Designing a nanobody against an archaeal UMP kinase

The target is UMP kinase from an archaeon, an enzyme that phosphorylates UMP to make UDP. The site is a patch of its surface where helices and loops meet, and the binder is a nanobody of 122 residues. All structures and binding effects here come from computational models, and none is an experimental result.

Target sequence: MKNNTVVYAVGGSVVQENLDQLQELTSALQSNRQVVVVTGAGDLNRYQAASSGNKGEKDLIGIKATRLHAQTVLTEMDETYGKIPETPEEIKEAASTGQNIVMGGLVPGYSTDAVAATVAELLDAKLYIATTVDGIYTDDPQSNQEAEKLDKINISRLINMVSGKNKPGKYSVIDESAARIIQRSKIQTLVFKAETENISSPEESSHTRIEFTEEE

Starting nanobody: QVQLQESGGGLVQAGGSLRLSCAASGTTIRNNNSGWYRQAPGKEREFVATIFRTGNTNYADSVKGRFTISRDNAKNTVYLQMNSLKPEDTAVYYCAVFERLRGLLGEGDDYWGQGTQVTVSS

Predicted starting complex, target first:
Amino acid sequence: MKNNTVVYAVGGSVVQENLDQLQELTSALQSNRQVVVVTGAGDLNRYQAASSGNKGEKDLIGIKATRLHAQTVLTEMDETYGKIPETPEEIKEAASTGQNIVMGGLVPGYSTDAVAATVAELLDAKLYIATTVDGIYTDDPQSNQEAEKLDKINISRLINMVSGKNKPGKYSVIDESAARIIQRSKIQTLVFKAETENISSPEESSHTRIEFTEEE
Amino acid sequence: QVQLQESGGGLVQAGGSLRLSCAASGTTIRNNNSGWYRQAPGKEREFVATIFRTGNTNYADSVKGRFTISRDNAKNTVYLQMNSLKPEDTAVYYCAVFERLRGLLGEGDDYWGQGTQVTVSS
């Protein structure tokens, strides 16, 4: 089996914004490569927020929310493995069938992007992060008009931008856990806006590429 | 009760051809994805070819151009035409059917045949 697999991280809001046009989204996701789609929770995270459980119990609710989105996408993708894998072993088994895969979260404590990075690592795949913005900026473009889109970003700089401090207004397109998984396996990663044209051809989109050049 | 019966295996000289058949009962080939997989002694089972319910196909690089997966929905049968066989193709070949979207997703949806031996002599 050739390692030609790509992993899409598709935020829950992207799924929700495309509910009226799911077939356009799923057509853009499908190609002659093996594709894994990892969906997020979006506004369904409010169920997890409403729980009085501990953080792990809340995350179990969130995982089910991500899988509701995954199930929705799965019904509109014809060339997929018919079950949502829930463990690393199930992911590898499904991938070994030569079919596309749709899935949600795996374990408490991991964001959807971290799950997608973990899957890309596990399958030696590229990672495509389809989100609401067209890339990573030098600063938050909503609050700084001087912010410029980065065509490339070194992983060390990205880690510095996303490092977990409890700073109000901290700008982040990708959370720290996802970035550290990308870093440790040097996962080839693009971040781009989730429009059907971009999803179908991420390398030709306006995007940010994560790079792993050593600092001099 | 889903049953998959492979046939058409055997011994063949290098460069020869074989056609494997997988007759399904208890499930419908038309509505599901199906595939052929193989396992050589001492190796893990590997992907050979898939035919999706859409009719689109996918192949392992090692068999592209030599093998063709097809199906006959009226006979509920999946085929693997194997041409230009090489000793490296020697393996037990398994048919599989992956049922989609029956009630809750998951449990018990993958069905595998018992396998048929293909031996390619040099």

Residues are numbered sequentially along each chain, without an antibody numbering scheme. The site centers on the target's loop from M77 to K83, with the helix residues L74, T75 and T97 and the loop residues G98 and Q99 nearby.

In the starting model, the nanobody's CDR2 faces the target's acidic D78 and E79, while CDR3 runs from L74 to K83. N33 of CDR1 hydrogen bonds to the target's T80 and Q99, and the framework residues Y37 and F47 rest against its T97. Each round edits the best design so far and is judged against it.

Round 1 changes E to Q at position 107 in CDR3, and the design ranks better. The glutamate only grazed the target's K83, and the glutamine makes no lasting contact. The edit removes a negative charge at nearly constant size, but the contacts do not explain the gain. Q107 is carried forward.

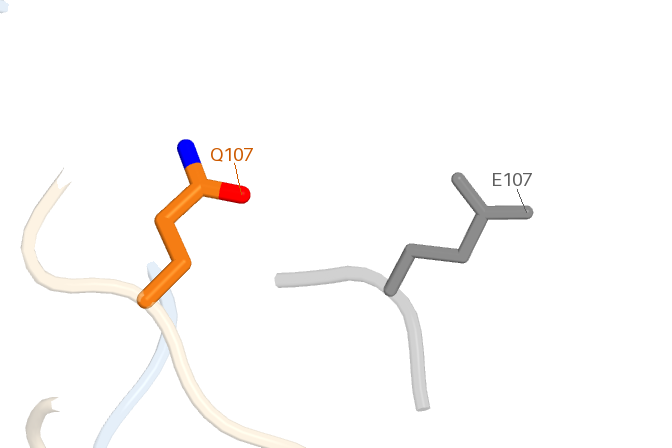
E to Q at position 107, with the old side chain gray and the new one orange; target residues, blue in these close-ups, are too distant to appear here. Only one of the repeated predictions is pictured each time, with dashes for its possible hydrogen bonds; the description keeps to bonds found in a majority of the models.

Round 2 pairs R to I at position 53 in CDR2 with E to H at position 99 in CDR3, and the variant ranks far worse. The model cannot place it on the target with confidence. R53 had formed a salt bridge with the target's D78, which isoleucine cannot do, whereas the binder's E99 only brushed G82. The lost charge pair is the likelier cause, though the edits are not separated.

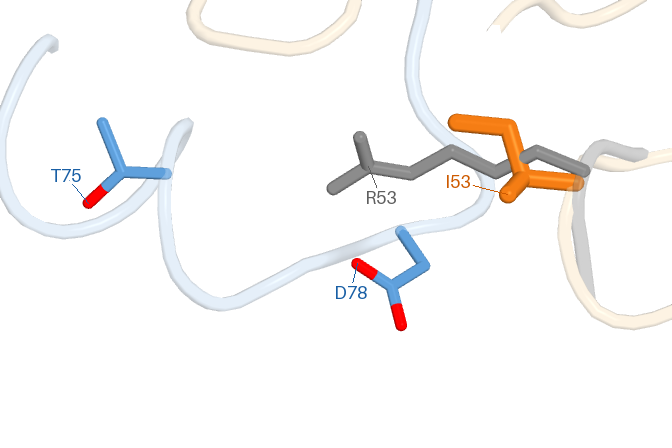
R to I at position 53, with the target's T75 and D78.

In round 3, F to S at position 98 in CDR3 is predicted to weaken binding greatly, and no reliable pose emerges. The phenylalanine lay against the target's Y81, T97 and Q99, bridging both parts of the site. A small, polar serine probably leaves that space unfilled.

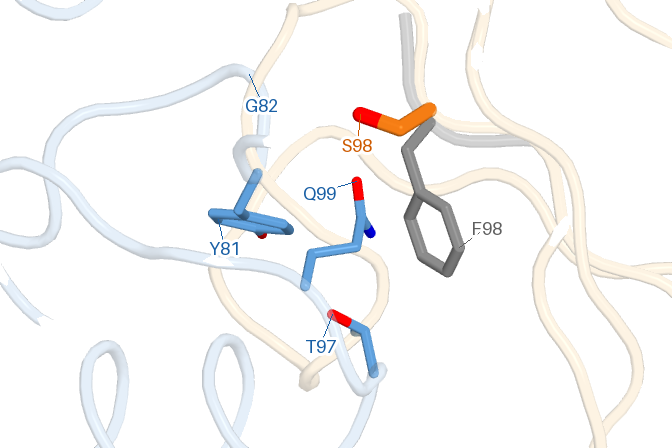
F to S at position 98, among the target's Y81, G82, T97 and Q99.

Round 4 combines N to T at position 33, T to R at position 50 and F to R at position 52, and is predicted to be strongly deleterious. N33 had hydrogen bonded to the target's T80 backbone and Q99. In CDR2, T50 had bonded to the T97 backbone, and F52 had packed against E79 and Q99. The variant's placement is uncertain, perhaps because two long, charged side chains crowd this area, but no one edit can be blamed.

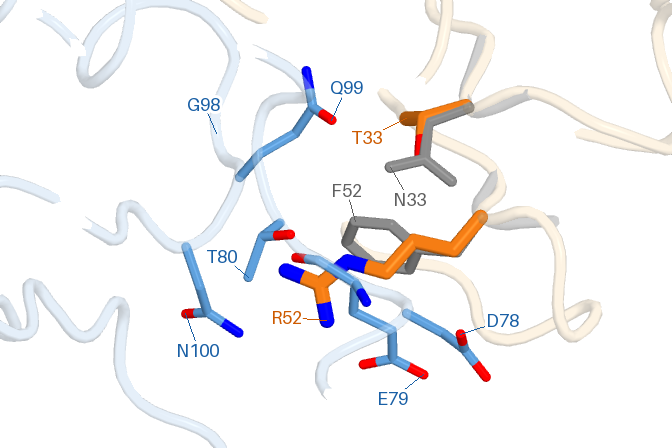
F to R at position 52 and N to T at position 33, near the target's E79, T80 and Q99.

Round 5 tries N to T at position 33 with N to Y at position 56 in CDR2, and it ranks far worse, with no dependable pose. Both asparagines were hydrogen bonding, N33 to the target's T80 and Q99, and N56 to its E79. Threonine may be too short and tyrosine too bulky to reproduce those bonds, and either could account for the result.

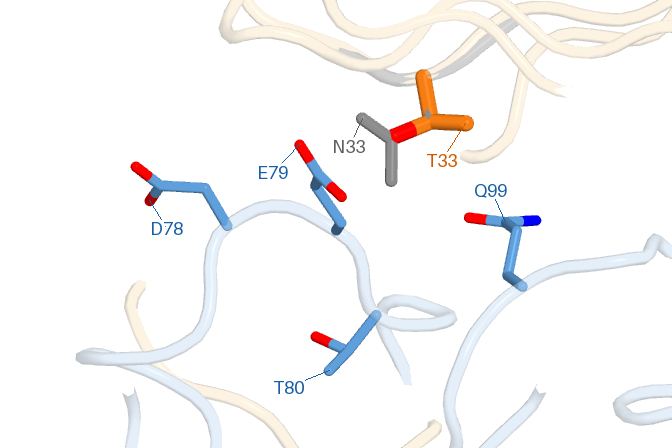
N to T at position 33, with the target's D78, E79, T80 and Q99.

Round 6 changes T to V at position 50 and D to E at position 109 in CDR3, and the pair is predicted to be beneficial. Valine has threonine's shape without its hydroxyl, so it gives up the bond to the target's T97 backbone and sits lightly against T97, G98 and Q99. The binder's N58 also loses its bond to the G98 backbone, while residue 109 only skims K83 before and after. The contacts offer no clear reason for the gain, but they suggest that those two bonds are dispensable. Both edits are kept.

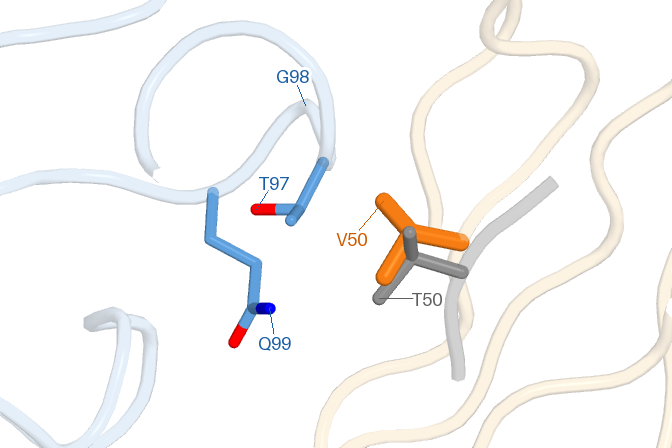
T to V at position 50, beside the target's T97, G98 and Q99.

Round 7 makes three edits in CDR3: L to P at position 101, G to P at position 108 and E back to D at position 109. The design is predicted to bind more tightly. P101 keeps the leucine's contact with the target's L74 but not with T75. P108 trades the glycine's backbone hydrogen bond with G82 for packing against K83, and D109 now forms a salt bridge with that lysine. Elsewhere, the binder's T54 stops packing against E79.

Aspartate at 109 made no such bridge in the starting design, so the prolines, which restrict backbone motion, may hold the loop where it can reach. The credit belongs to the three edits together, and this becomes the best design so far.

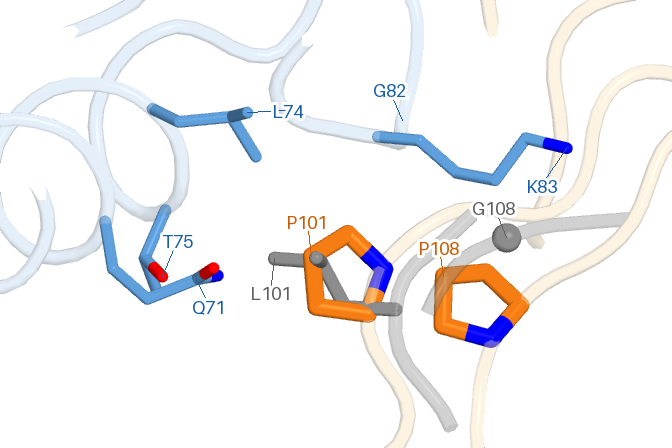
L to P at position 101 and G to P at position 108, with the target's L74, T75, G82 and K83.

Round 8 changes N to R at position 56, which is predicted to weaken binding sharply. An arginine might seem a natural partner for the target's E79, yet it finds no steady contact, where asparagine both packed and hydrogen bonded. The contact of P101 with L74 and the bridge from D109 to K83 disappear too. Reach and geometry appear to matter more here than opposite charge.

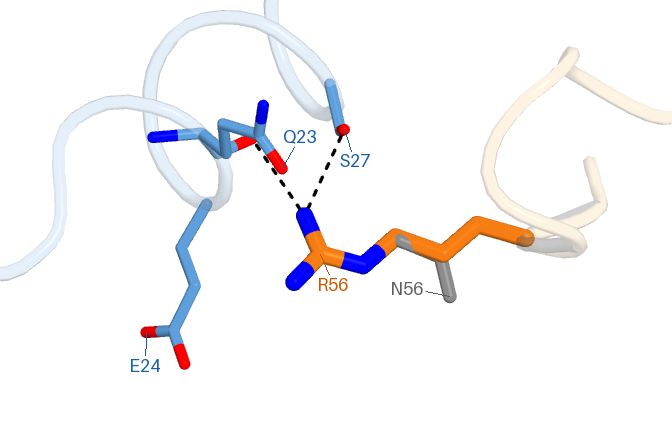
N to R at position 56, with the target's Q23, E24 and S27.

Round 9 brings V to Q at position 50, F to Y at position 52 and R to L at position 100, and ranks far worse, without a trustworthy pose. V50 made only light contact, and F52 packed against the target's E79 and Q99. R100, in CDR3, had hydrogen bonded to the backbone of L74, M77 and T80, bonded to the T80 side chain and packed against D78. A leucine side chain can make none of those bonds, though the other edits may share the blame.

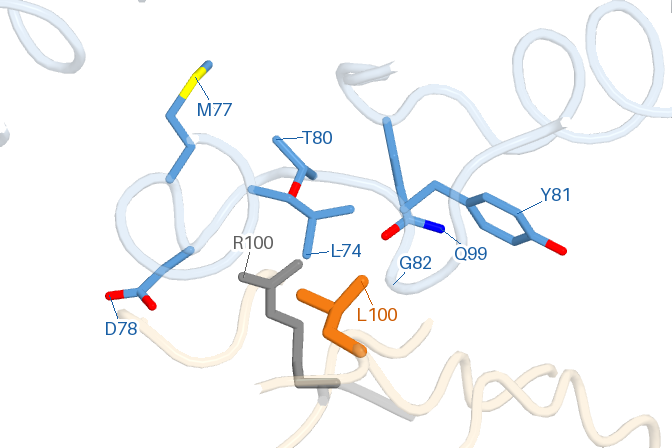
R to L at position 100, with the target's L74, M77, D78 and T80.

With V to Y at position 50 and E to R at position 99, round 10 is predicted to bind far more weakly, and the model finds no convincing placement. Neither original residue did more than graze the target, V50 around T97 to Q99 and E99 at G82. Tyrosine may not fit where valine did, or the charge reversal may disturb CDR3.

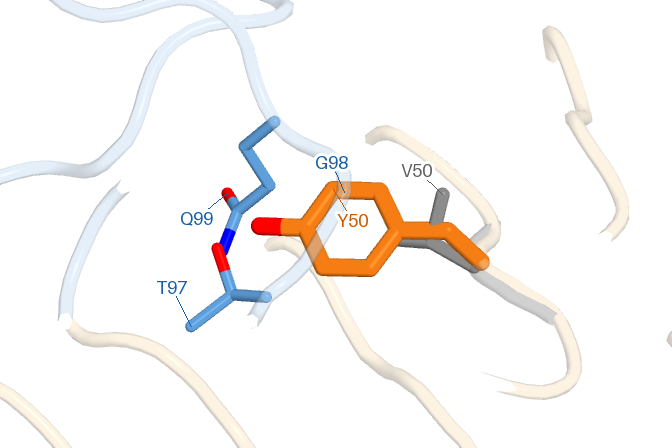
V to Y at position 50, facing the target's T97, G98 and Q99.

In round 11, F to P at position 98 is predicted to be highly deleterious, and the pose becomes uncertain. Proline constrains the backbone and, like serine, cannot span the target's Y81, T97 and Q99. The two single edits suggest that this spot needs a large hydrophobic side chain.

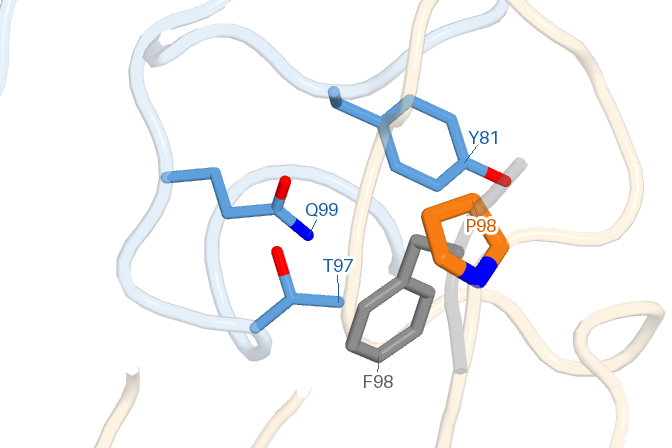
F to P at position 98, with the target's Y81, T97 and Q99.

Round 12 changes R to W at position 100 and D to E at position 110 in CDR3, and ranks far worse, with no reliable pose. Tryptophan cannot supply arginine's fan of hydrogen bond donors. D110 had hydrogen bonded to and packed against the target's Y81 while forming a salt bridge with K83. Glutamate keeps the charge, but its extra carbon may spoil that fit.

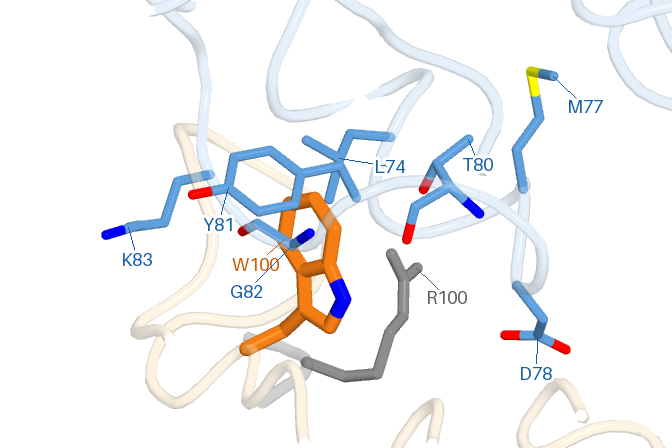
R to W at position 100, with the target's L74, M77, D78 and T80.

Round 13 tests R to Y at position 53 alone, and the variant is predicted to bind much more weakly. The arginine's packing and salt bridge with the target's D78 are gone. The nanobody adopts a different pose, with the tyrosine hydrogen bonding to T196 and lying against E197. This suggests that the charge pair helps hold the binder at its site.

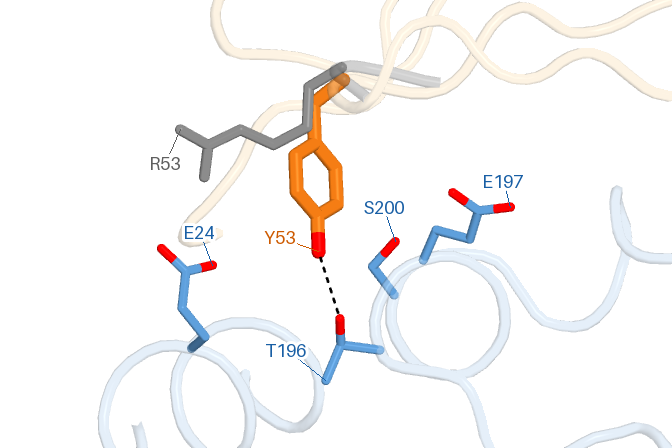
R to Y at position 53, with the target's E24, T196, E197 and S200.

In round 14, F to Y at position 52 ranks far worse. One added hydroxyl is enough to leave the model unsure of the pose. The phenylalanine ring packed against the target's E79 and Q99, where there may be neither room nor a partner for that polar group.

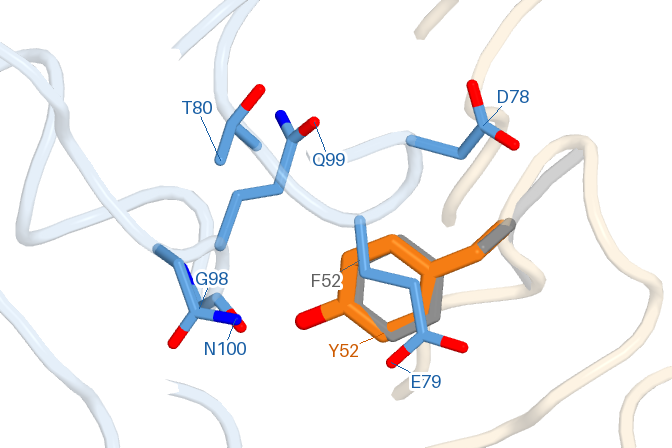
F to Y at position 52, near the target's E79, G98 and Q99.

Round 15 combines F to N at position 52, R to P at position 100 and D to N at position 110, and is predicted to weaken binding severely. The edits remove the ring against the target's E79 and Q99, the donors to its backbone, and one of the charges facing K83. No credible pose remains, and any of these losses could be responsible.

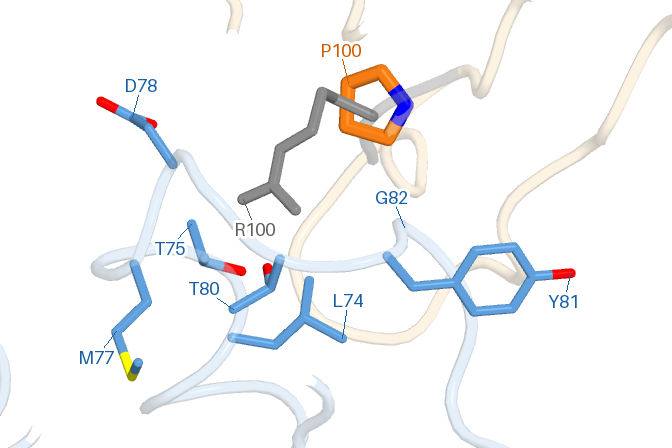
R to P at position 100, with the target's L74, M77, D78 and T80.

Round 16 pairs R to Y at position 53 with D to T at position 109, and ranks far worse. This time the tyrosine hydrogen bonds to the target's D78, but both edited positions lose their salt bridges, and T109 holds no steady contact. R100 also lets go of D78 and the L74 and M77 backbone, while P108 gains contact with G82. A neutral hydrogen bond seems a poor substitute for the charge pair at position 53.

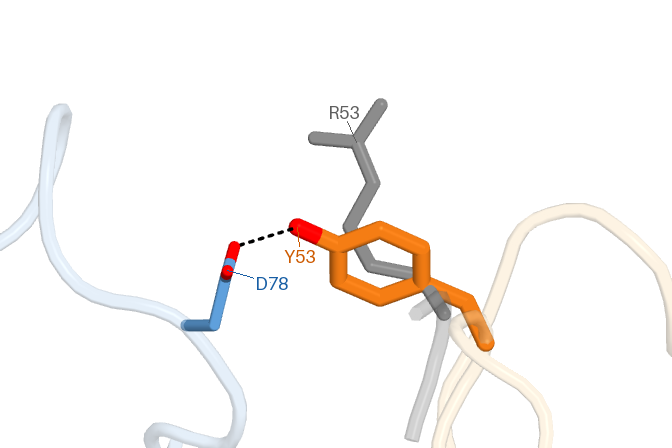
R to Y at position 53, beside the target's D78.

Round 17 makes V to L at position 50, N to V at position 58 in CDR2 and D to S at position 109, and is predicted to be very deleterious. L50 packs against the target's Q99 and P108 picks up G82, but V58 loses asparagine's light touch on G98. Neither S109 nor D110 now bridges to K83, and the contacts of F47 with T97 and P101 with L74 vanish. The added packing apparently cannot offset losses spread across the interface.

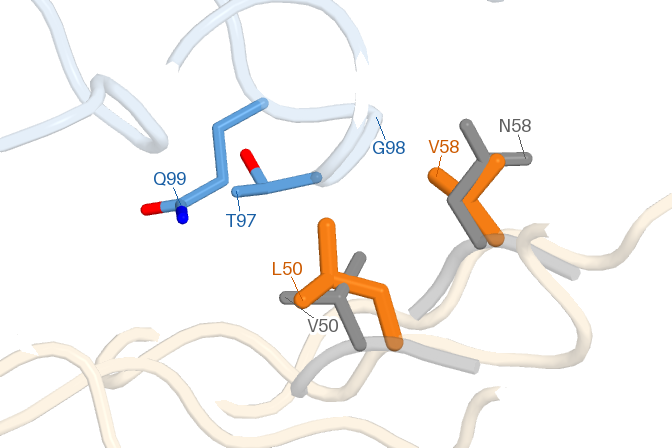
V to L at position 50 and N to V at position 58, with the target's T97, G98 and Q99.

Round 18 isolates N to V at position 58, which ranks far worse and yields no reliable pose. The asparagine only brushed the target's G98, so its contacts do not explain so large an effect. A branched valine may alter the local shape of CDR2.

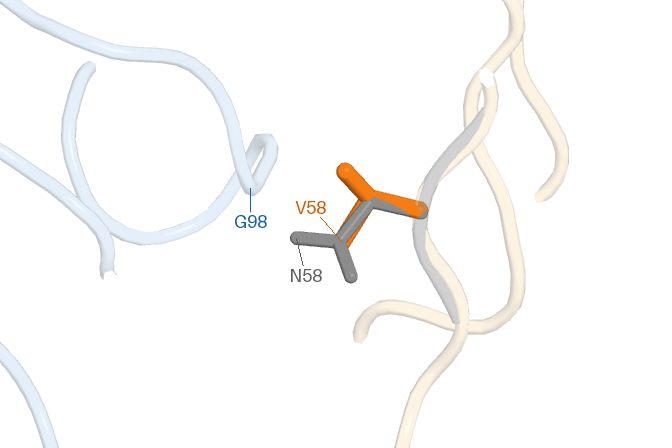
N to V at position 58, near the target's G98.

The best design overall comes from round 7. It ranks far better than the start, and its interface is predicted with confidence. It differs by V50, P101, Q107 and P108, with position 109 back at aspartate.

Final nanobody: QVQLQESGGGLVQAGGSLRLSCAASGTTIRNNNSGWYRQAPGKEREFVAVIFRTGNTNYADSVKGRFTISRDNAKNTVYLQMNSLKPEDTAVYYCAVFERPRGLLGQPDDYWGQGTQVTVSS

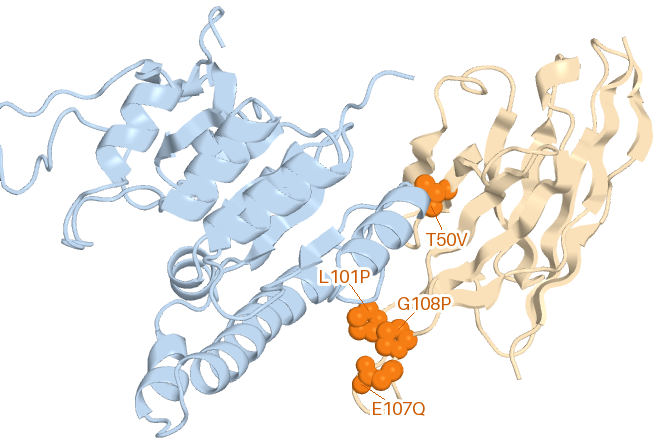
The whole final complex, with the target pale blue, the binder pale orange and the side chains that differ from the start as orange spheres.

Against this target, the predictions favor aromatic packing surrounded by well-placed polar groups. The clearest preferences, from single edits, are for the binder's F98 against the target's Y81, T97 and Q99, F52 against E79 and Q99, R53 paired with D78, N56 bonded to E79, and asparagine at position 58. Contacts and combined edits also support R100 and N33 as donors to the target's backbone, and aspartates at 109 and 110 facing K83. The framework's Y37 and F47 against T97, and R45 paired with E93, contribute in the final model but were never varied.

The favored changes lie beside these anchors: a compact valine at 50, a neutral glutamine at 107, and prolines at 101 and 108 together with D109. The predictions argue against shrinking F98, adding a hydroxyl to F52, removing the charge at 53 or putting a long side chain at 56. Larger residues at 50 and replacements for R100 also look risky, although they were tried only alongside other edits.